Client: My target is a secretion system C-terminal sorting domain-containing protein from a Cryomorphaceae bacterium, possibly just one domain of it.

Target sequence: MIGTDCNLRVPEDNTLGVNIIVYPNPTAGICTIETSVEIDRVQIRSNTGQLVALIEINNRLIDGQEITLDLQALSDGIYSLEFLSSGFQIVRKIAIVH

Starting 90-residue minibinder: HNKRRRRLRTTALRIIQDKIEEYIENPTDEDAERPEEVMEEITEYAYERIREELGEEYSREEAEEMVRAVARAFRESFIEWLRKKRERRQ

Here is the predicted structure of the unmutated complex.
């Protein structure tokens, strides 16, 4: 699918009730997570696939909850945030620019 | 009231986040030369997508205000990212 479908009716892109939003992206190092699911932990990988951080979240679902993620120790670049939740994984890419 | 506004905000956040992800790995040289214009294009894209996904549930003014507010949260970091990509090419 190449660009032309962007001008038509947008297909539904929801996954079944699972939504993890990370902003801002790019970030200066501090970002916010809004989530519809409980997250056990976040594994952060560099663009070469190396695990560079692991952060325990273990949140409870509270209406309007925002979780702060401090990535200030990571150098500029693109990283994968692997959100691990009961039996599944959601991946978001984030760019860090200090 | 709060749930309605939060739904609009969350939808705008998701759309802008997804669109920005298209630019961050491999911005074109043209994108890097005009970062403010790219941000405006993302903002317009998000407004159009909100209309398509949520329809008339929200007024035009409501949707535009929310999209601009959300886009502002991304604007500075996104422009800086593209600016630094431009600098590294020189």
């Amino acid at each position: 699918m190449i660009g032309t479908d962007c001008n038509l009716r947008v297909p539904e892109d929801n996954t079944l009730g699972v939504n993890i939003i990370v902003y801002p992206n790019p970030t200066a190092g501090i970002c916010t997570i809004e989530t519809s699911v409980e997250i056990d932990r976040v594994q952060i990988r560099s663009n070469t696939g190396q695990l560079v951080a692991l952060i325990e979240i273990n949140n409870r679902l509270i209406d309007g909850q925002e979780i702060t993620l401090d990535l200030q120790a990571l150098s500029d670049g693109i990283y994968s945030l692997e959100f691990l939740s009961s039996g599944f994984q959601i991946v978001r890419k984030i760019a860090i620019v200090h | 009231h709060n749930k309605r506004r939060r739904r609009l905000r969350t939808t705008a956040l998701r759309i802008i986040q997804d669109k920005i992800e298209e630019y961050i790995e491999n911005p074109t040289d043209e994108d890097a030369e005009r970062p403010e214009e790219v941000m405006e294009e993302i903002t317009e894209y998000a407004y159009e997508r909100i209309r398509e996904e949520l329809g008339e549930e929200y007024s035009r003014e409501e949707a535009e205000e929310m999209v601009r507010a959300v886009a502002r949260a991304f604007r500075e970091s996104f422009i800086e990212w593209l600016r630094k990509k431009r600098e590294r090419r020189q």

Where is the site?

Consultant: It spans the target's strand and loop from Ile21 to Ala28, plus Glu34, Asp63, Asp76 to Ile78, and Lys93 to His98. The binder faces it with its first and fourth helices. All structures and outcomes here are model predictions, plausible but untested by experiment. Each trial is compared with the parent, the best design so far.

Client: Binder Glu21, in the first helix, only grazes target Asn25, Arg92 and Lys93. Can I order E21D without worrying about losing binding?

Consultant: No, predicted binding drops sharply, and the model cannot place the binder with confidence. Aspartate keeps the charge but has less reach and favours helices less, which may contribute. Such faint contacts hardly explain so large a loss.

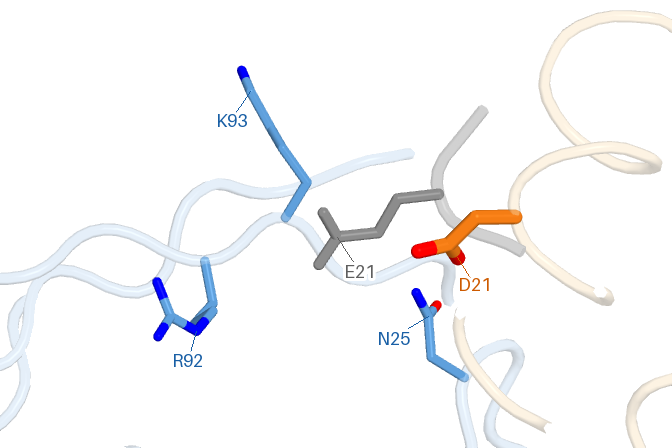
E21D beside target Asn25, Arg92 and Lys93, with the old side chain gray, the new one orange and target residues blue. Each close-up shows one of several predicted models, with close polar atoms joined by dashes; the text follows the consensus of the predictions, so the two can differ.

Client: Binder Arg6, early in that helix, forms a salt bridge with target Asp63. Does R6D leave binding intact?

Consultant: Yes, predicted binding is essentially untouched. Asp6 has no lasting contact, and binder Arg9 loses its hydrogen bond to target Tyr23. The bridge seems dispensable, perhaps because exposed charges are well satisfied by water. The parent stays.

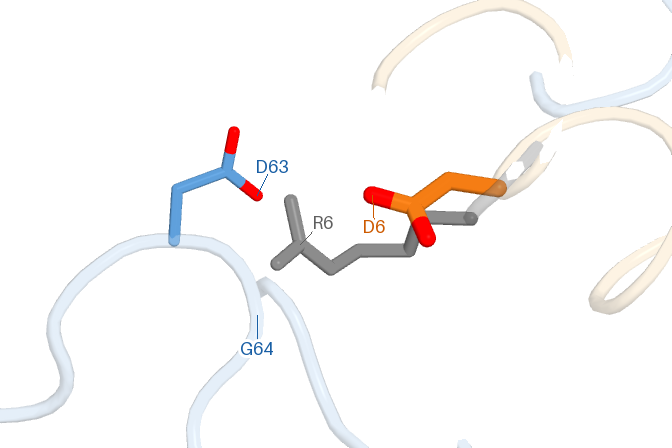
R6D near target Asp63 and Gly64.

Client: Next is L13A/R49V/F78W/K84H. Binder Leu13 rests on target Ile21 and Tyr23, Phe78 on target Pro26, and Arg49 is off the interface. Binder Lys84 pairs with target Asp76, touches Val97 and hydrogen-bonds to the His98 backbone. Characterise the effect on binding.

Consultant: Unfavourable: modelled binding suffers, so the set is dropped. The binder shifts, Ala13 reaches only target Ile21, and His84 keeps none of the lysine's contacts. Trp78 still meets target Pro26. Lost reach at 13 and 84 is a plausible cause, though no substitution is isolated.

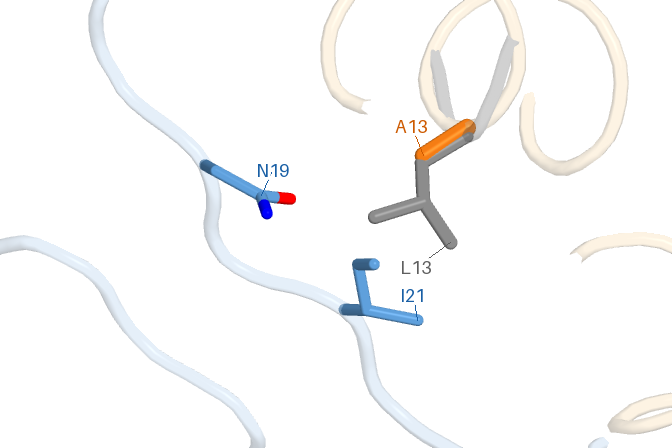
L13A near target Asn19 and Ile21, with the old binder laid onto the new pose.

Client: Back to binder Glu21 and its faint contact with target Asn25, Arg92 and Lys93. Is binding preserved in the E21W variant?

Consultant: Preserved and improved, the model predicts. Trp21 lies against target Asn25, Ile78, Lys93, Ile94 and Ala95. Its broad indole ring probably buries a largely nonpolar patch that glutamate leaves open, outweighing the lost salt bridge between binder Glu25 and target Lys93. This becomes the parent.

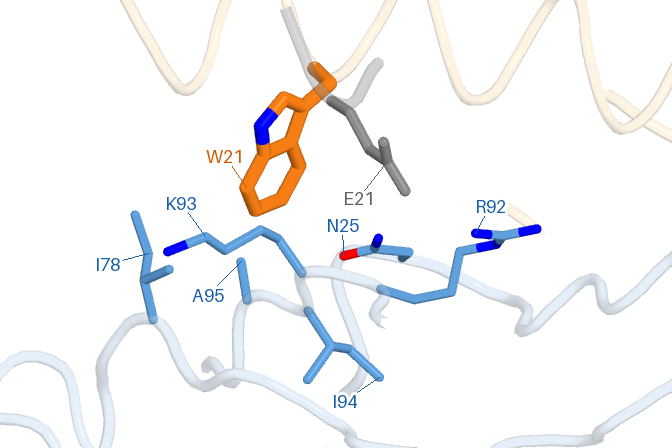
E21W among target Asn25, Ile78, Lys93, Ile94 and Ala95.

Client: Binder Arg6 now brushes target Gly64, and Ala73 brushes target Pro24. Binder Ile24 sits on target Pro26, and Glu80 on target Val97. Classify the effect of R6K/I24L/A73R/E80G as increased, decreased or unchanged.

Consultant: Greatly decreased in the prediction, so the parent stands. Lys6 and Arg73 settle against target Gly64 and Tyr23, and Leu24 keeps target Pro26. But Gly80 nearly lets go of target Val97, and binder Trp81 loses target Ala95. Glycine may loosen the fourth helix, although any of the substitutions could contribute.

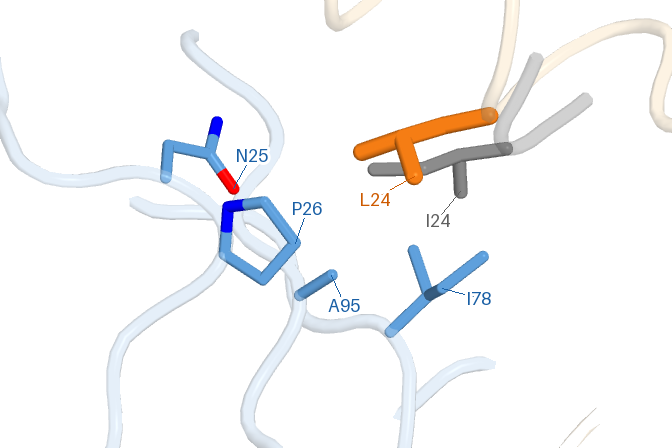
I24L near target Asn25, Pro26, Ile78 and Ala95.

Client: Binder Trp21 covers its patch around target Ile78, and Arg88 pairs with target Asp76. Binder Thr10 and Ala73 touch the target only lightly. Can I safely order T10A/W21Y/A73V/R88N?

Consultant: No, binding is expected to drop. Tyr21 only skims target Asn25 and Lys93, and Asn88 loses the salt bridge. Ala10 remains marginal, while Val73 gains target Tyr23. I suspect the smaller ring at 21, but this trial cannot separate the causes. None is kept.

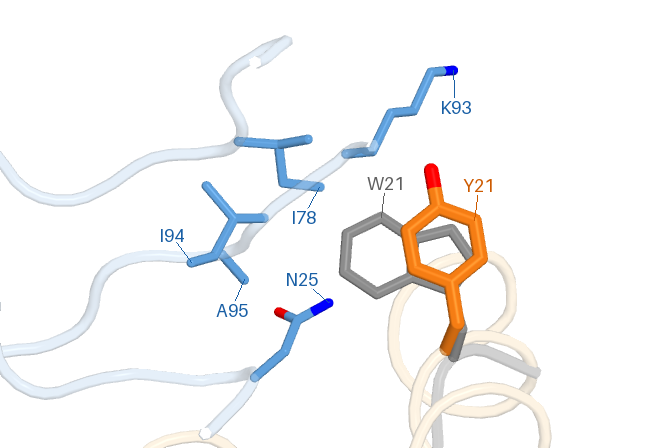
W21Y facing target Asn25, Ile78, Lys93 and Ala95.

Client: Binder Tyr45, in the third helix, has no stable contact with the target. Does Y45W leave binding intact?

Consultant: Yes, and it improves predicted binding. Trp45 is also off the interface, but binder Glu25 gains target Ile78, and binder Trp81 gains target Gly77 and Ile96. The larger ring may adjust how the helices sit together, though the contacts offer no direct explanation. Y45W joins the parent.

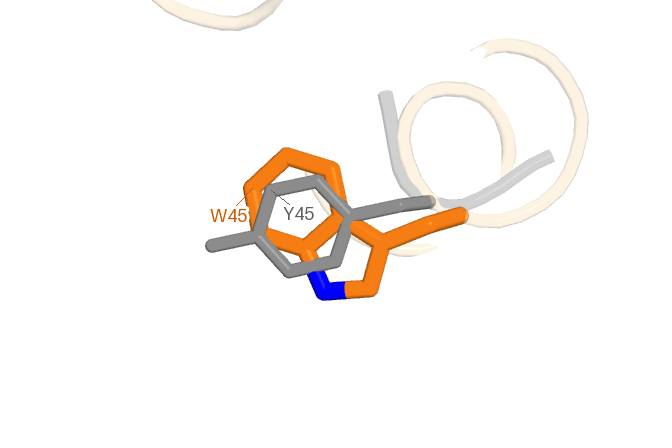
Y45W, with the old binder laid onto the new pose and no target residue close enough to draw.

Client: Binder Leu13 touches target Ile21 and Tyr23, Phe74 lies along target Tyr23 to Asn25, and Glu80 meets target Val97. Binder Ser77 touches target Pro26 and Thr27, hydrogen-bonding to the proline's backbone. Characterise the effect of L13R/F74Y/S77T/E80L.

Consultant: Favourable: computed binding improves, and the whole set enters the parent. Arg13 keeps the leucine's contacts and adds a salt bridge to target Glu34, while binder Arg9 loses its polar contacts. Tyr74 retains target Pro24 and Asn25, Thr77 keeps the hydrogen bond, and Leu80 gives target Val97 a nonpolar partner. Binder Thr10 and Gln17 also gain hydrogen bonds. The benefit may well be shared.

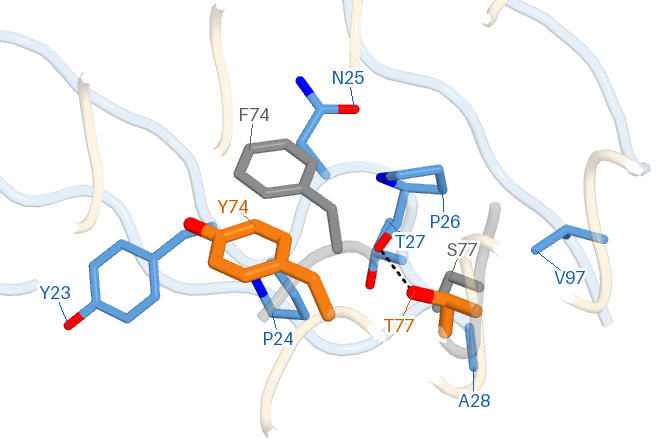
S77T and F74Y along target Tyr23 to Ala28.

Client: Binder Ile24 touches target Pro26 and Ile78, while Glu25, in the following loop, meets target Ile78 and pairs with Lys93. Binder Tyr74 rests on target Pro24 and Asn25, and Asp18 makes no contact. Is binding preserved in D18T/I24H/E25Y/Y74S?

Consultant: No, predicted binding is heavily reduced, and no reliable pose emerges. A polar histidine on a nonpolar patch and the removal of the bridging glutamate are both possible causes, but I cannot apportion the loss. The set is discarded.

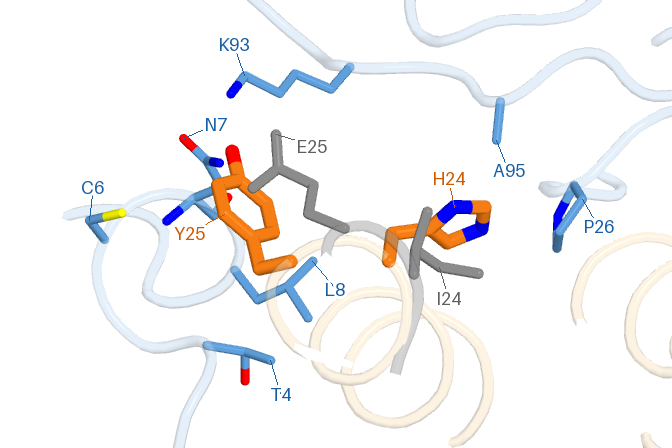
E25Y and I24H near target Pro26, Lys93 and Ala95, with the variant laid onto the parent's pose.

Client: Take binder Ile24 alone, on target Pro26 and Ile78. How would you classify I24V?

Consultant: Unchanged, by prediction. Val24 loses target Ile78 but keeps Pro26. Binder Gln17 gives up some contacts while Arg13 gains others. Valine has isoleucine's branching next to the backbone, which may be enough here. The parent keeps isoleucine.

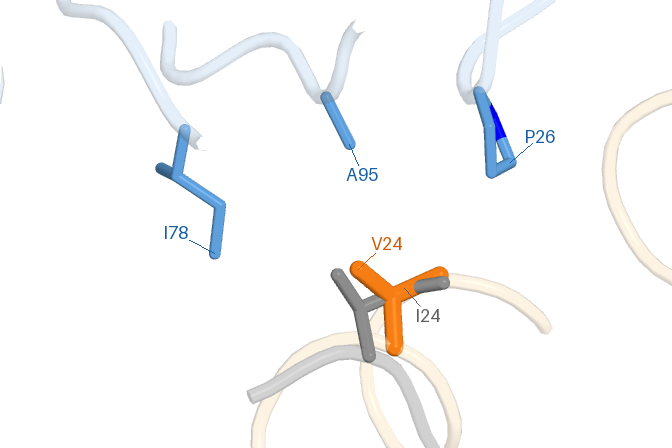
I24V near target Pro26, Ile78 and Ala95.

Client: Binder Asp18 and Glu22 are off the interface, Tyr74 lies on target Pro24 and Asn25, and Leu80 on target Val97. Can I order D18Q/E22P/Y74D/L80V without losing binding?

Consultant: Yes, modelled binding holds steady, even with a proline in the first helix. Asp74 still touches target Pro24 and hydrogen-bonds to the Asn25 backbone, while Val80 keeps target Val97. So a ring at 74 appears optional, at least in this combination. With no gain, the parent stays.

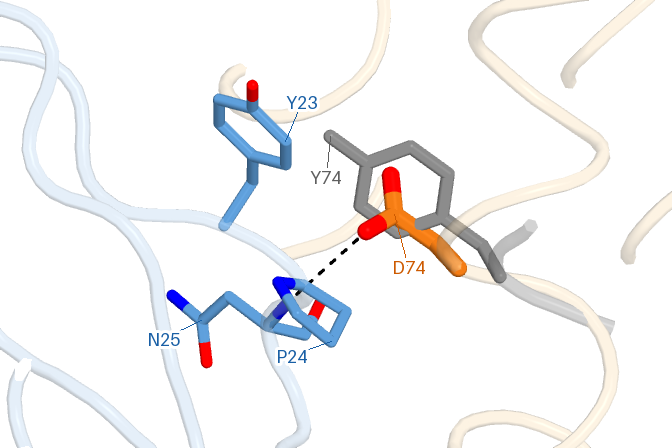
Y74D beside target Tyr23, Pro24 and Asn25.

Client: Binder Thr11, in the first helix, has no regular partner on the target. Does T11A leave binding intact?

Consultant: Yes, the prediction is essentially the same. Ala11 makes no contact either, and alanine suits a helix. Binder Trp21 loses its hydrogen bond to the target's Asn25 backbone at no apparent cost. The substitution is not adopted.

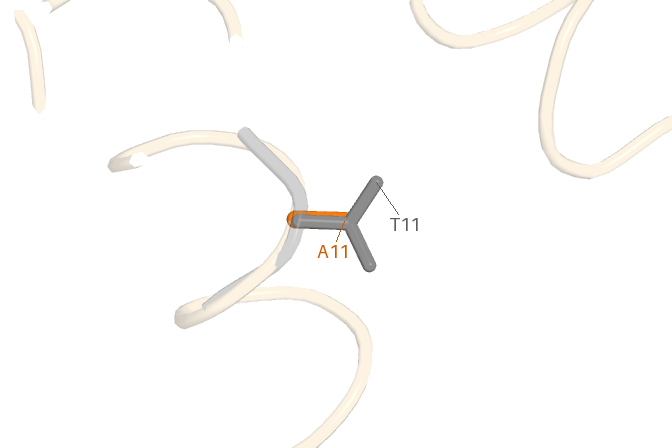
T11A, with no target residue close enough to draw.

Client: Binder Asp18 likewise stays clear of the target. What is the effect of D18L alone?

Consultant: Neutral: computed binding is unaltered, and so is the parent. Leu18 finds no target surface to bury. Binder Trp21 loses its hydrogen bonds to target Asn25, suggesting that its packing matters more than those bonds.

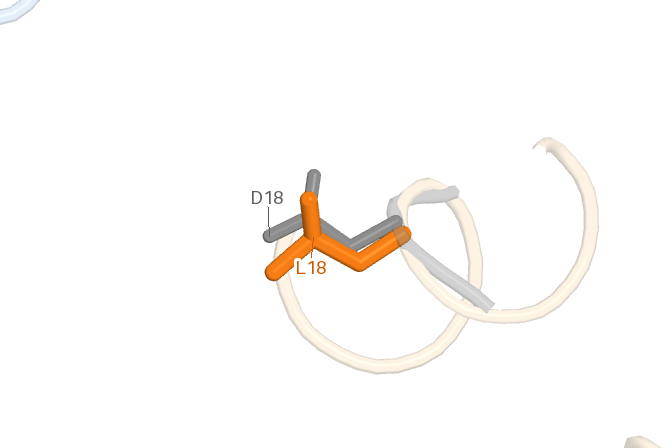
D18L, with no target residue near enough to show.

Client: In the parent, binder Trp21 hydrogen-bonds to target Asn25 and covers Ile78 and Lys93 to Ala95. Binder Ile24 touches target Pro26 and Ile78, Leu80 touches target Val97, and Asp18 is free. Is binding preserved in D18W/W21L/I24L/L80N?

Consultant: No, it falls steeply in the model, and the set is rejected. Leu21 hardly reaches target Asn25 and Lys93. Leu24 meets target Pro26 and Ala95, Asn80 adds a hydrogen bond to the target's His98 backbone, and Trp18 touches nothing. Losing the indole at 21 is the likeliest cause, though Leu24 may share the blame.

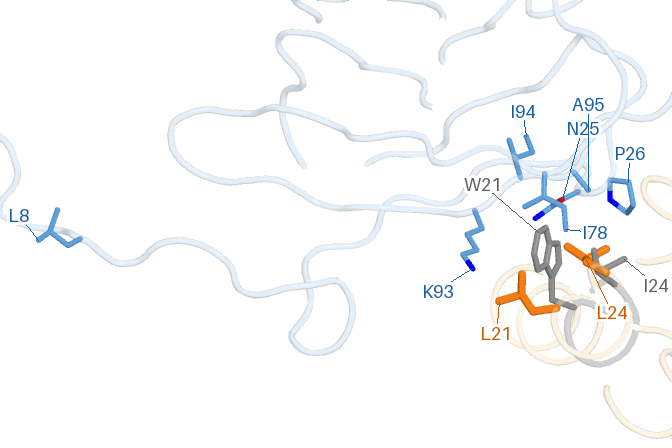
W21L and I24L facing target Asn25, Pro26, Ile78, Lys93 and Ala95.

Client: Again, binder Ile24 sits on target Pro26 and Ile78. Classify the effect of I24M.

Consultant: Decreased, the model suggests. Met24 keeps only target Pro26, and neighbouring binder Glu25 loses both target Ile78 and the bridge to Lys93. Valine gives up Ile78 without harm, so the trouble may be that a long, flexible chain supports this corner less well than a compact, branched one. Isoleucine stays.

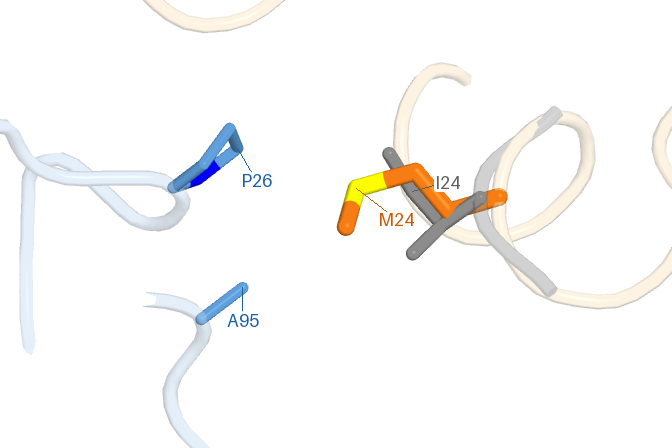
I24M near target Pro26 and Ala95, with the old binder laid onto the new pose.

Client: Binder Trp81, in the fourth helix, lies against target Gly77, Ile78 and Ala95 to Val97. Binder Leu80 also meets target Val97, while Asp18 and Glu22 make no contact. Can I order D18M/E22S/L80H/W81L without worry?

Consultant: No, a large loss of binding is predicted, with no dependable pose, so nothing carries forward. Positions 18, 22 and 80 have tolerated other substitutions. That points tentatively to Leu81 being too small for the surface tryptophan covers.

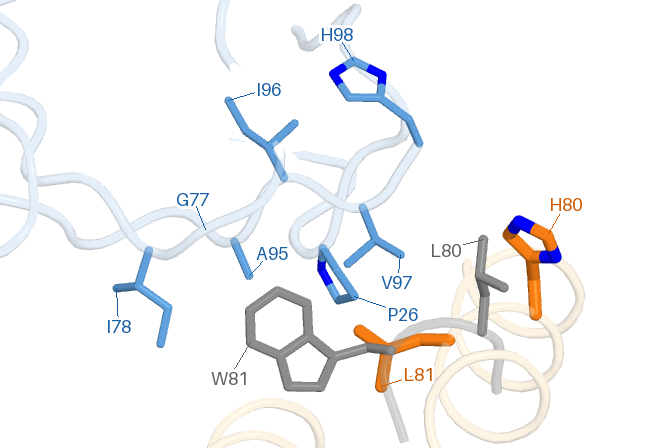
W81L and L80H near target Gly77, Ile78 and Ala95 to His98.

Client: Binder Thr10 touches target Glu34 and hydrogen-bonds to it. Does T10L leave binding intact?

Consultant: Yes, expected binding is about the same. Leu10 still touches target Glu34 but cannot make the hydrogen bond. Binder Arg6 forms a salt bridge to that glutamate, which may compensate. The parent retains threonine.

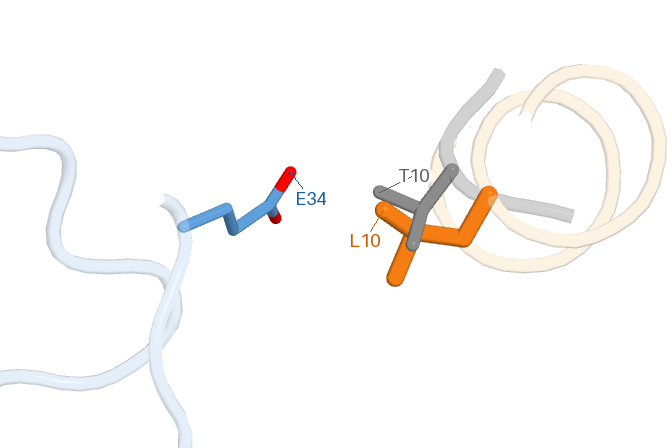
T10L beside target Glu34.

Client: Binder Arg88, near the end of the fourth helix, now only grazes target Asp76. Characterise the effect of R88H.

Consultant: Neutral in the prediction. His88 has no persistent contact, and binder Thr77 picks up target Ala28. The arginine probably contributes little from this edge. The parent is unchanged.

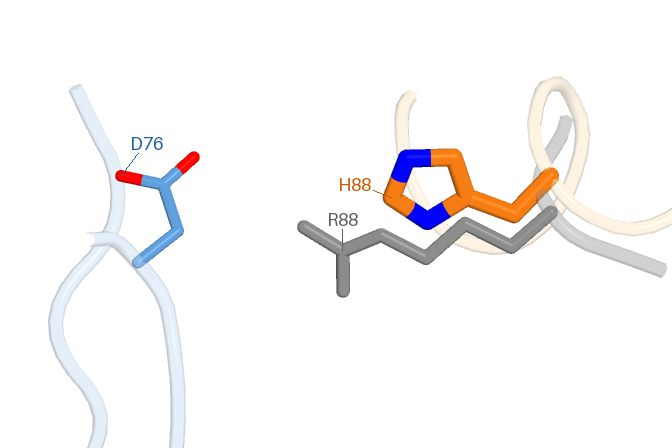
R88H near target Asp76.

Client: Take binder Trp81 alone, on target Gly77, Ile78 and Ala95 to Val97. Is binding preserved in W81F?

Consultant: No, predicted binding is reduced. Phe81 merely brushes target Pro26 and Val97, and binder Ile24 and Glu25 both lose target Ile78. Being aromatic seems insufficient: the patch apparently needs the breadth of the indole. Tryptophan stays.

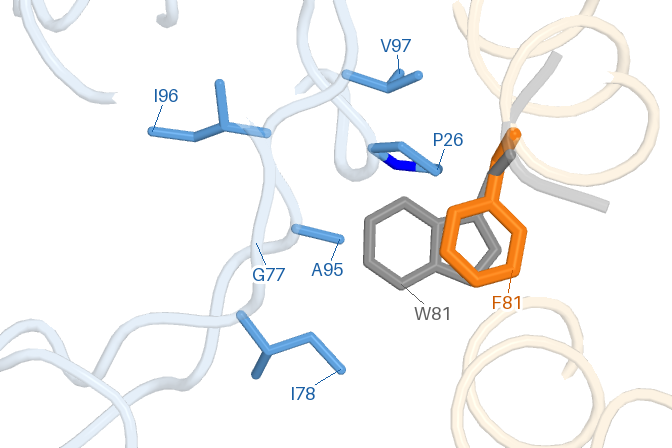
W81F facing target Pro26, Gly77, Ile78 and Ala95 to Val97.

Client: Which design is best overall?

Consultant: The one carrying L13R/E21W/Y45W/F74Y/S77T/E80L. It is predicted to bind far better than the start, with a confidently modelled interface.

Final sequence: HNKRRRRLRTTARRIIQDKIWEYIENPTDEDAERPEEVMEEITEWAYERIREELGEEYSREEAEEMVRAVARAYRETFILWLRKKRERRQ

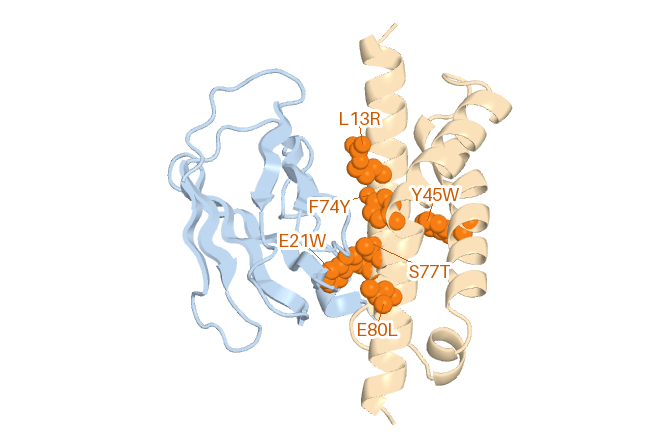
The final complex, with the target pale blue, the binder pale orange and side chains that differ from the start as orange spheres.

Client: So what does this target want from a binder?

Consultant: The predictions favour tryptophans at binder positions 21 and 81, covering the largely nonpolar surface around target Ile78 and Ala95. Nearby, binder position 24 suits isoleucine or valine against target Pro26. Tryptophan at 45 also helps, apparently indirectly.

The best design surrounds this core with contacts whose individual worth is less certain. Binder Arg13, Glu25 and Lys84 pair with target Glu34, Lys93 and Asp76, respectively. Binder Gln17 and Thr77 hydrogen-bond to the target's backbone, and Leu80 covers target Val97. Binder positions 6, 10, 11, 18, 74 and 88 tolerate at least some change.

The predictions argue against smaller side chains at 21 or 81, even aromatic ones, and against methionine at 24. Leucine or histidine at 24 and glycine at 80 also deserve caution, although they appear only alongside other substitutions.